# Fitting a minibinder to a helical site on a DUF5131 family protein

A tryptophan stands out on a largely helical patch of the target, a DUF5131 family protein. Its indole ring offers both a broad nonpolar face and a hydrogen bond donor, and the surface around it mixes hydrophobic and charged side chains.

Target sequence: MKNIEWADLTINAVVGCPRGCPYCYAKKINDRFHFVEDFAEPKSFRNRLEKIYRIKNKKIFMNSMSDITYWSHWITRIVLETIKDNPKNKYYFLTKDLYFFEKCSSKIAPWIFDIITYKNVFVGLTVTTQQEWDSYIRNMSAFKLINIEPILEPIDLFKNYNPNKKLIKKIILGAETGNRKEKVIPKKEWIENIIKFCKEYNIELFLKENIKKYL

Starting sequence of the 64-residue minibinder: RTIEQIDEEFVRDAIAKLEKYVGIVRHSPSPDARAESRALIAEPLRQYAPDPKFVARAREVLAR

In silico complex, binder last:
Amino acid sequence: MKNIEWADLTINAVVGCPRGCPYCYAKKINDRFHFVEDFAEPKSFRNRLEKIYRIKNKKIFMNSMSDITYWSHWITRIVLETIKDNPKNKYYFLTKDLYFFEKCSSKIAPWIFDIITYKNVFVGLTVTTQQEWDSYIRNMSAFKLINIEPILEPIDLFKNYNPNKKLIKKIILGAETGNRKEKVIPKKEWIENIIKFCKEYNIELFLKENIKKYL
Amino acid sequence: RTIEQIDEEFVRDAIAKLEKYVGIVRHSPSPDARAESRALIAEPLRQYAPDPKFVARAREVLAR
């Protein structure tokens, strides 16, 4: 799907996520198009990775329909080894799992940690609330890409932030889309505070089109 | 490498892990090591169960 403004294309070798977030864009897409029967049970499509062998110098978002923390080791190995064999692209992953890097350093699957730390592999943390931001600030994990999408409440990013302890390179900011009854409409002040934070600390900020209309 | 070759390497590595744990279950003098390895055998089976090549090879290892 080509709805991702910060990447050149998506390649979804996995569709599905058991997390059950009420705002989940991927769940809404699957409800419309029925790519998988049970979205809570991730399904793998190994052969979709063949496209990677035909492209170079692209930014590829690898999991717009899933969370990598729930991938089986089988499909994870195939995806990451494909990336290793095709180093002339940039590969992007998102997860809501704050402990993803600790999980990847497991002795059971040490090859995951090796490849996800490649210079051309970027793993971002999705944060939607103040509590999730606070947990990230306290955590020792190495997430340098933060995806605030959807923003569900005001988030004070300045709270307890220390640039000497946490080096954030980029923040993506977006709003909830679709027609959910309880959809959160961000206030201008929420967006302005995040812009102010990124300017103060010289962090690259990517504003998605779906949130710019609220400035 | 092709995606099929990568998949085959994964299956081979998974079978090697299974052989290691089965070997410990059968041959270790430590009851704790045998019990721990018995529990660890379930992990390769859960992780790789959809692959019929793995299932066939795993059955051979377990039957030894």

All structures and effects on binding described here are computed predictions, not measurements.

In the starting design, the binder's first helix lies against that tryptophan, W74, and the target's R46, Y53, R77, I78 and E81. The second helix reaches target H73. Each variant is made from, and compared with, the best design so far, called the template.

## I6->D

The I6->D substitution is predicted to destabilize the complex severely. In the template, I6 on the binder's first helix rests against target I78 and E81. With aspartate there, no reliable binding arrangement emerges. A likely reason is that the substitution removes nonpolar contact with I78 while bringing a negative charge close to E81.

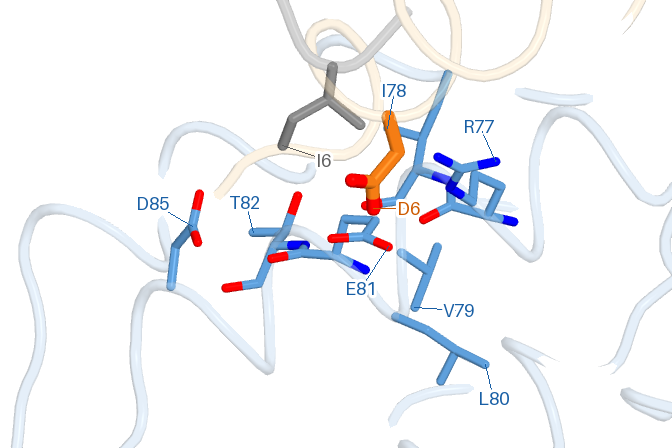
I6->D laid onto the template's pose, with the old side chain in gray, the new one in orange and target residues, including I78, E81 and T82, in blue. Each close-up shows one of several predicted models, with close polar atoms joined by dashes; the text goes by what most predictions agree on, which may be fewer bonds.

## K17->I

The K17->I substitution is expected to leave affinity about the same. Binder K17, farther along the first helix, donates a hydrogen bond to the backbone of target I108, whereas isoleucine makes no lasting contact. The bond appears to contribute little, perhaps because water can satisfy the same groups. The template keeps K17.

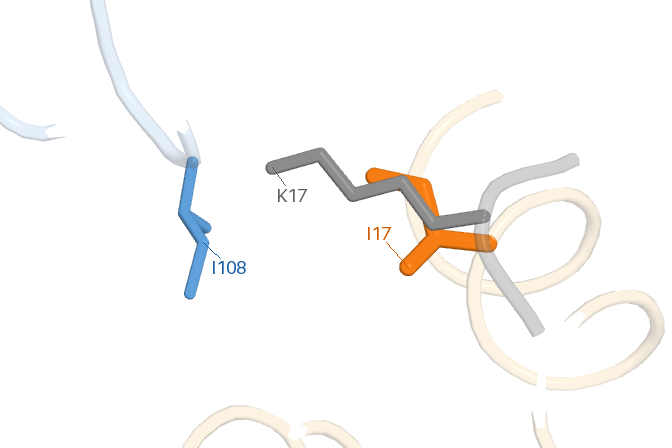
K17->I beside target I108.

## R1->N

R1->N is computed to be highly unfavorable for binding. R1, in the binder's N-terminal loop, forms salt bridges with target E81 and D85, and its backbone hydrogen bonds to target Y53. The variant has no well-defined position on the target. Asparagine is short and neutral, so it presumably cannot replace arginine against these acidic residues.

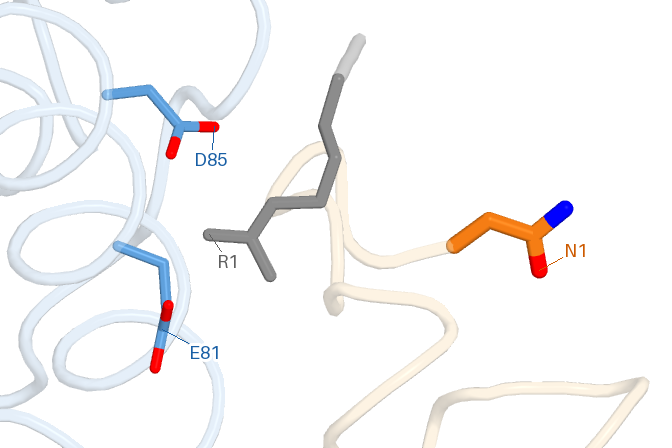
R1->N laid onto the template's pose, with target E81 and D85.

## I6->K

The I6->K variant is predicted to bind far less avidly than the template. Lysine could in principle pair with target E81, but isoleucine's packing against I78 and E81 gives way to an uncertain complex. Since charges of either sign fare badly, the position seems to need a nonpolar side chain.

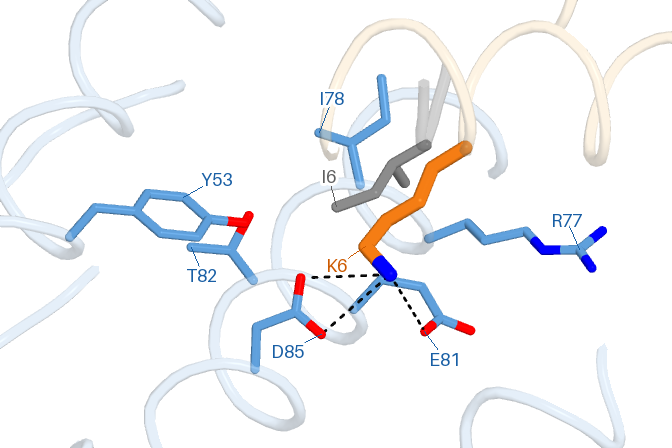
I6->K among target Y53, I78, E81 and T82.

## D51->S

With D51->S, predicted binding improves. D51, in the loop after the binder's second helix, only grazes target W74, while serine settles against it. Neighboring binder P50 now meets target S72 and W74, and binder D7 gains packing against target R46. A small, neutral residue may let the loop approach the indole without the cost of stripping water from a carboxylate. This variant becomes the template.

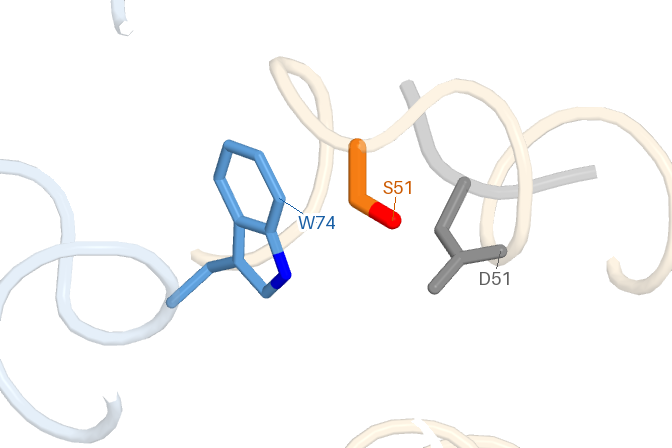
D51->S beside target W74.

## E4->W

E4->W greatly destabilizes the modelled complex. In the template, E4 on the binder's first helix forms a salt bridge with target R46. The tryptophan variant cannot be placed with confidence. Loss of the charge pair, the bulk of the new ring, or both may be responsible.

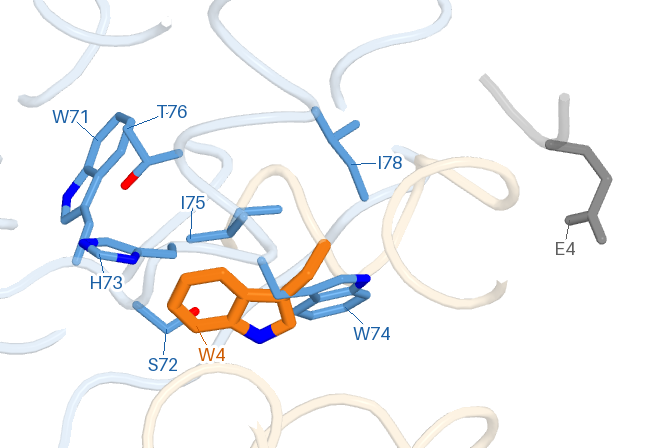
E4->W laid onto the template's pose, with target residues including W71, H73, W74 and I78.

## I3->R

The I3->R substitution severely compromises predicted affinity. Binder I3, at the start of the first helix, nestles among target R46, L49, E50, Y53 and T82. Arginine yields no dependable complex. Although E50 offers an opposite charge, a long cationic side chain probably fits poorly in this packed space, which also borders R46.

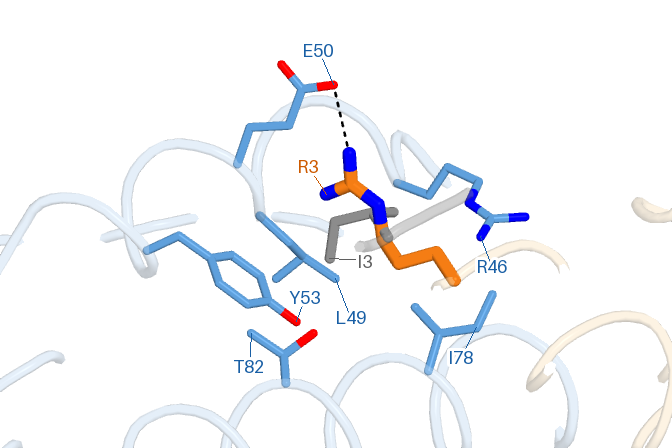
I3->R among target R46, L49, E50, Y53 and T82.

## I3->A

I3->A is strongly unfavorable for predicted binding. Of isoleucine's packing partners, alanine retains only target L49, though its backbone hydrogen bonds to target E50 and Y53. Binder E4 gains packing against target R46 and a backbone hydrogen bond to E50, while binder Q47 loses its bond to the backbone of target H73. The new contacts apparently cannot make up for a side chain too small to fill the space.

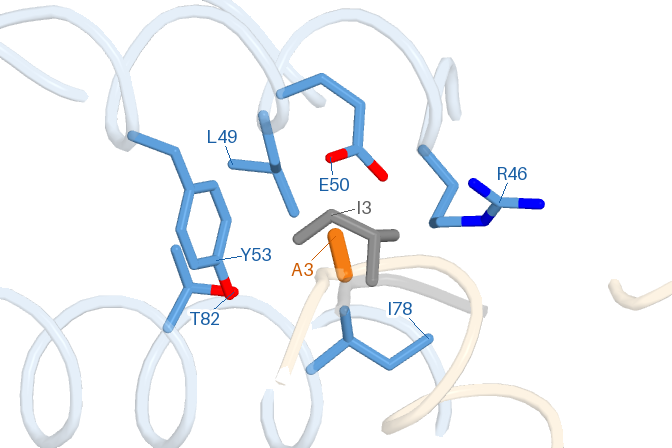
I3->A among target R46, L49, E50, Y53 and T82.

## S51->T

The S51->T variant is expected to bind less avidly than the template. Threonine still lies against target W74, but binder P50 loses contact with target S72 and W74. Binder Q47 also trades its hydrogen bond to the backbone of target H73 for one to the side chain. The added methyl group plausibly shifts the loop, showing how a substitution can keep its own contact yet disturb a neighbor's. S51 stays.

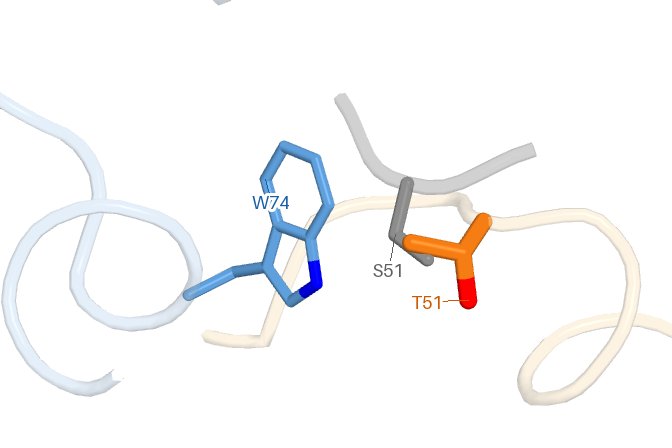
S51->T beside target W74.

## R1->A

With R1->A, predicted binding suffers greatly. The binder loses the side chain that pairs with target E81 and D85, and it finds no convincing placement. Alanine could still offer a backbone hydrogen bond to target Y53, so the result points to the arginine side chain as the important part.

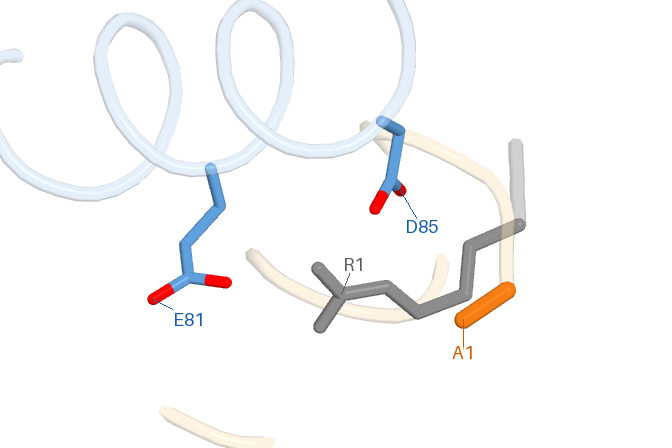
R1->A laid onto the template's pose, with target E81 and D85.

## R1->M

R1->M is computed to destabilize the complex sharply. Methionine has much of arginine's length and flexibility but cannot form salt bridges with target E81 and D85, and the binding arrangement is again unresolved. Reach without charge appears insufficient.

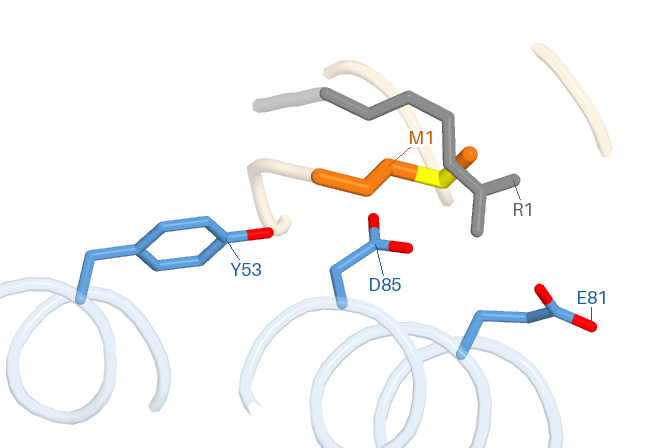
R1->M laid onto the template's pose, with target Y53, E81 and D85.

## I3->F

The I3->F substitution is predicted to compromise affinity badly. Isoleucine's fit against target L49, Y53 and their neighbors is replaced by no reliable set of contacts. Phenylalanine is hydrophobic, but its rigid ring may be too large. Taken with alanine and arginine, it suggests that this pocket selects for size and shape as well as nonpolar character.

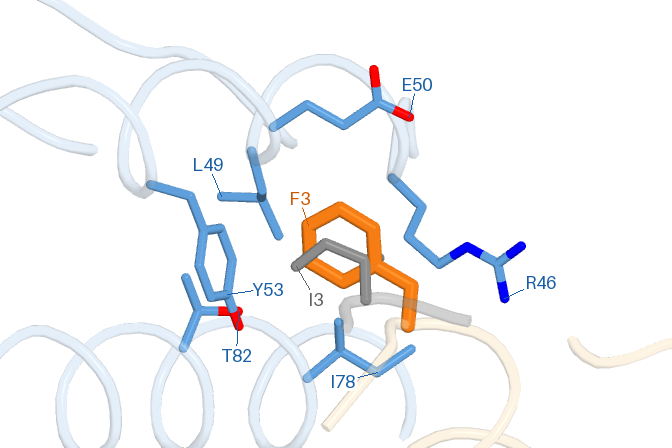
I3->F among target R46, L49, E50, Y53 and T82.

## F10->V

F10->V is highly favorable for predicted binding. In the current template, F10 on the binder's first helix leans on target R77 and E81. Valine keeps R77 and exchanges E81 for target W74 and I78. Elsewhere, binder I6 gains contact with target T82, and binder Y48 with target H73. The smaller, branched side chain probably lets the helix seat more closely on the nonpolar surface. This variant, which also carries S51, becomes the template.

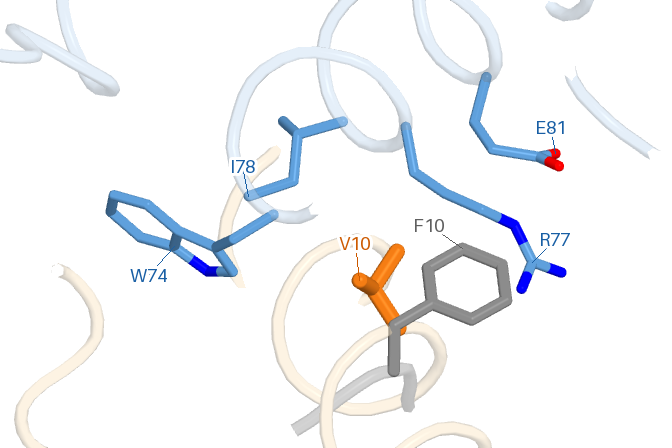
F10->V among target W74, R77, I78 and E81.

## P44->L

The P44->L variant is predicted to bind much less avidly than the template. P44, in the binder's second helix, has no persistent contact with the target, yet leucine leaves the complex poorly defined. The contacts do not explain this result. One possibility is that proline shapes the helix in a way that positions binder Q47 and Y48.

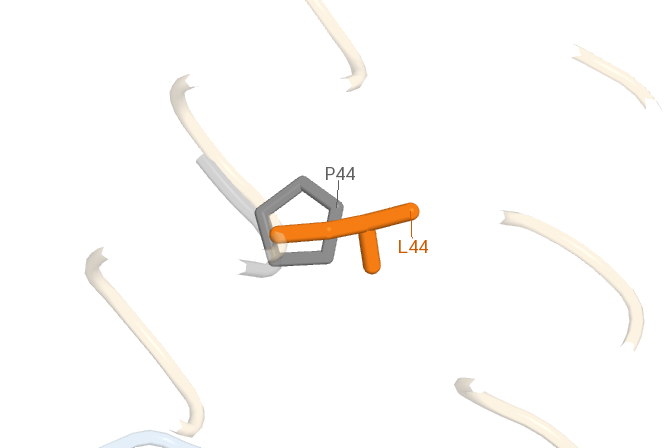
P44->L laid onto the template's pose, with no target residue near enough to be drawn.

## R1->E

With R1->E, modelled binding suffers heavily. Glutamate puts a negative charge where the binder's arginine pairs with target E81 and D85, and no trustworthy arrangement results. Repulsion may contribute, but the neutral replacements also fare badly, so loss of the salt bridges is the simplest shared explanation.

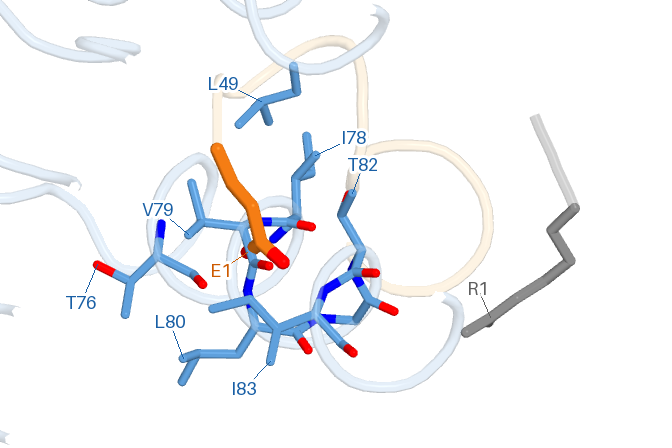
R1->E laid onto the template's pose, with target residues including L49, I78, E81 and T82.

## T2->M

T2->M is expected to destabilize the complex greatly. Binder T2 only brushes target Y53, so its contacts do not account for the uncertain placement of the methionine variant. Threonine just before a helix often caps it by hydrogen bonding to exposed backbone amides. Losing such a cap could loosen the segment that carries binder R1 and I3.

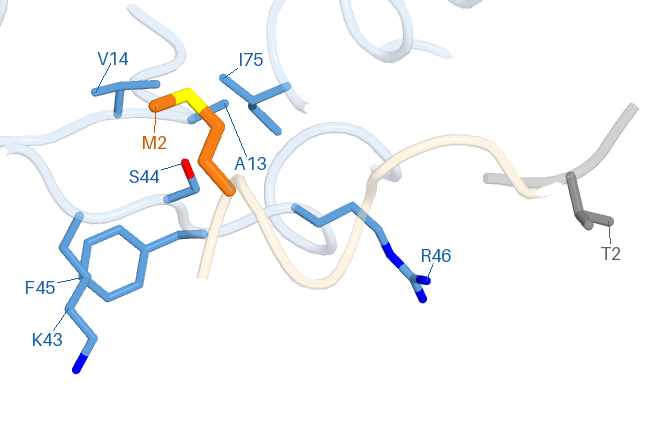
T2->M laid onto the template's pose, with target residues including S44, F45 and R46.

## I6->K alongside V10 and S51

On this template, the I6->K substitution severely compromises predicted affinity. Binder I6 now lies against target T82 as well as I78 and E81, and lysine again gives no credible complex. The apparent need for a nonpolar side chain persists despite the changes at binder positions 10 and 51.

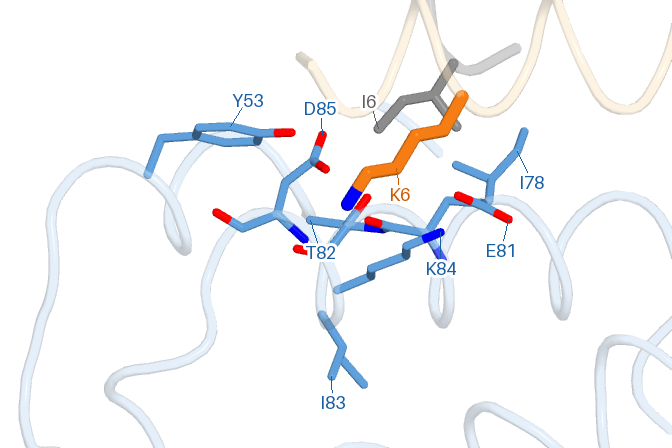
I6->K laid onto the template's pose, with target residues including I78, E81, T82 and D85.

## The resulting design: F10->V/D51->S

The best design of the series is F10->V/D51->S. It is predicted to bind far better than the starting design, and its interface is modelled with confidence.

Final sequence: RTIEQIDEEVVRDAIAKLEKYVGIVRHSPSPDARAESRALIAEPLRQYAPSPKFVARAREVLAR

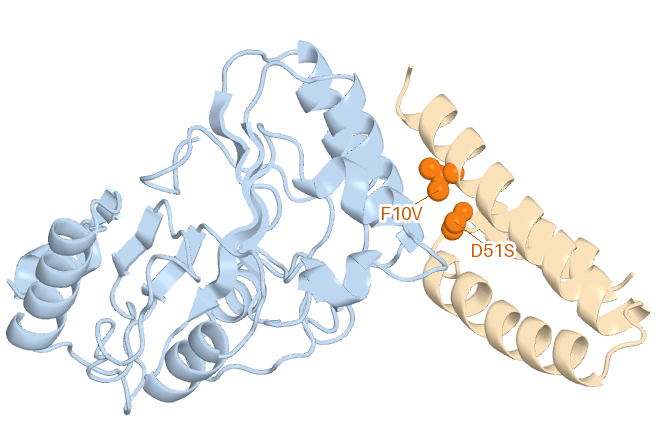
The whole final complex, with the target in pale blue, the binder in pale orange and the F10->V/D51->S side chains as orange spheres.

## What this target wants from a binder

The predictions favor a stripe of branched, nonpolar side chains along the binder's first helix. I3 fits beside target L49 and Y53, I6 covers target I78 and T82, and V10 meets target W74 and I78. Complementary charges flank the stripe: binder R1 pairs with target E81 and D85, binder E4 and D7 with target R46, and binder D13 with target R77. Substitutions support the roles of R1 and E4, while those of D7 and D13 rest on modelled contacts alone.

Around target W74, the predictions favor a small, neutral serine at binder position 51, with binder Q47, Y48 and P50 gathered against the target's S72 to W74 stretch. The hydrogen bond from binder K17 seems dispensable.

The predictions disfavor a charge at binder position 6, a tiny, aromatic or positively charged residue at 3, loss of the arginine at 1, tryptophan at 4, and extra bulk at 10 or 51. They also favor keeping binder T2 and P44, which make little or no contact with the target but may hold the contacting residues in place.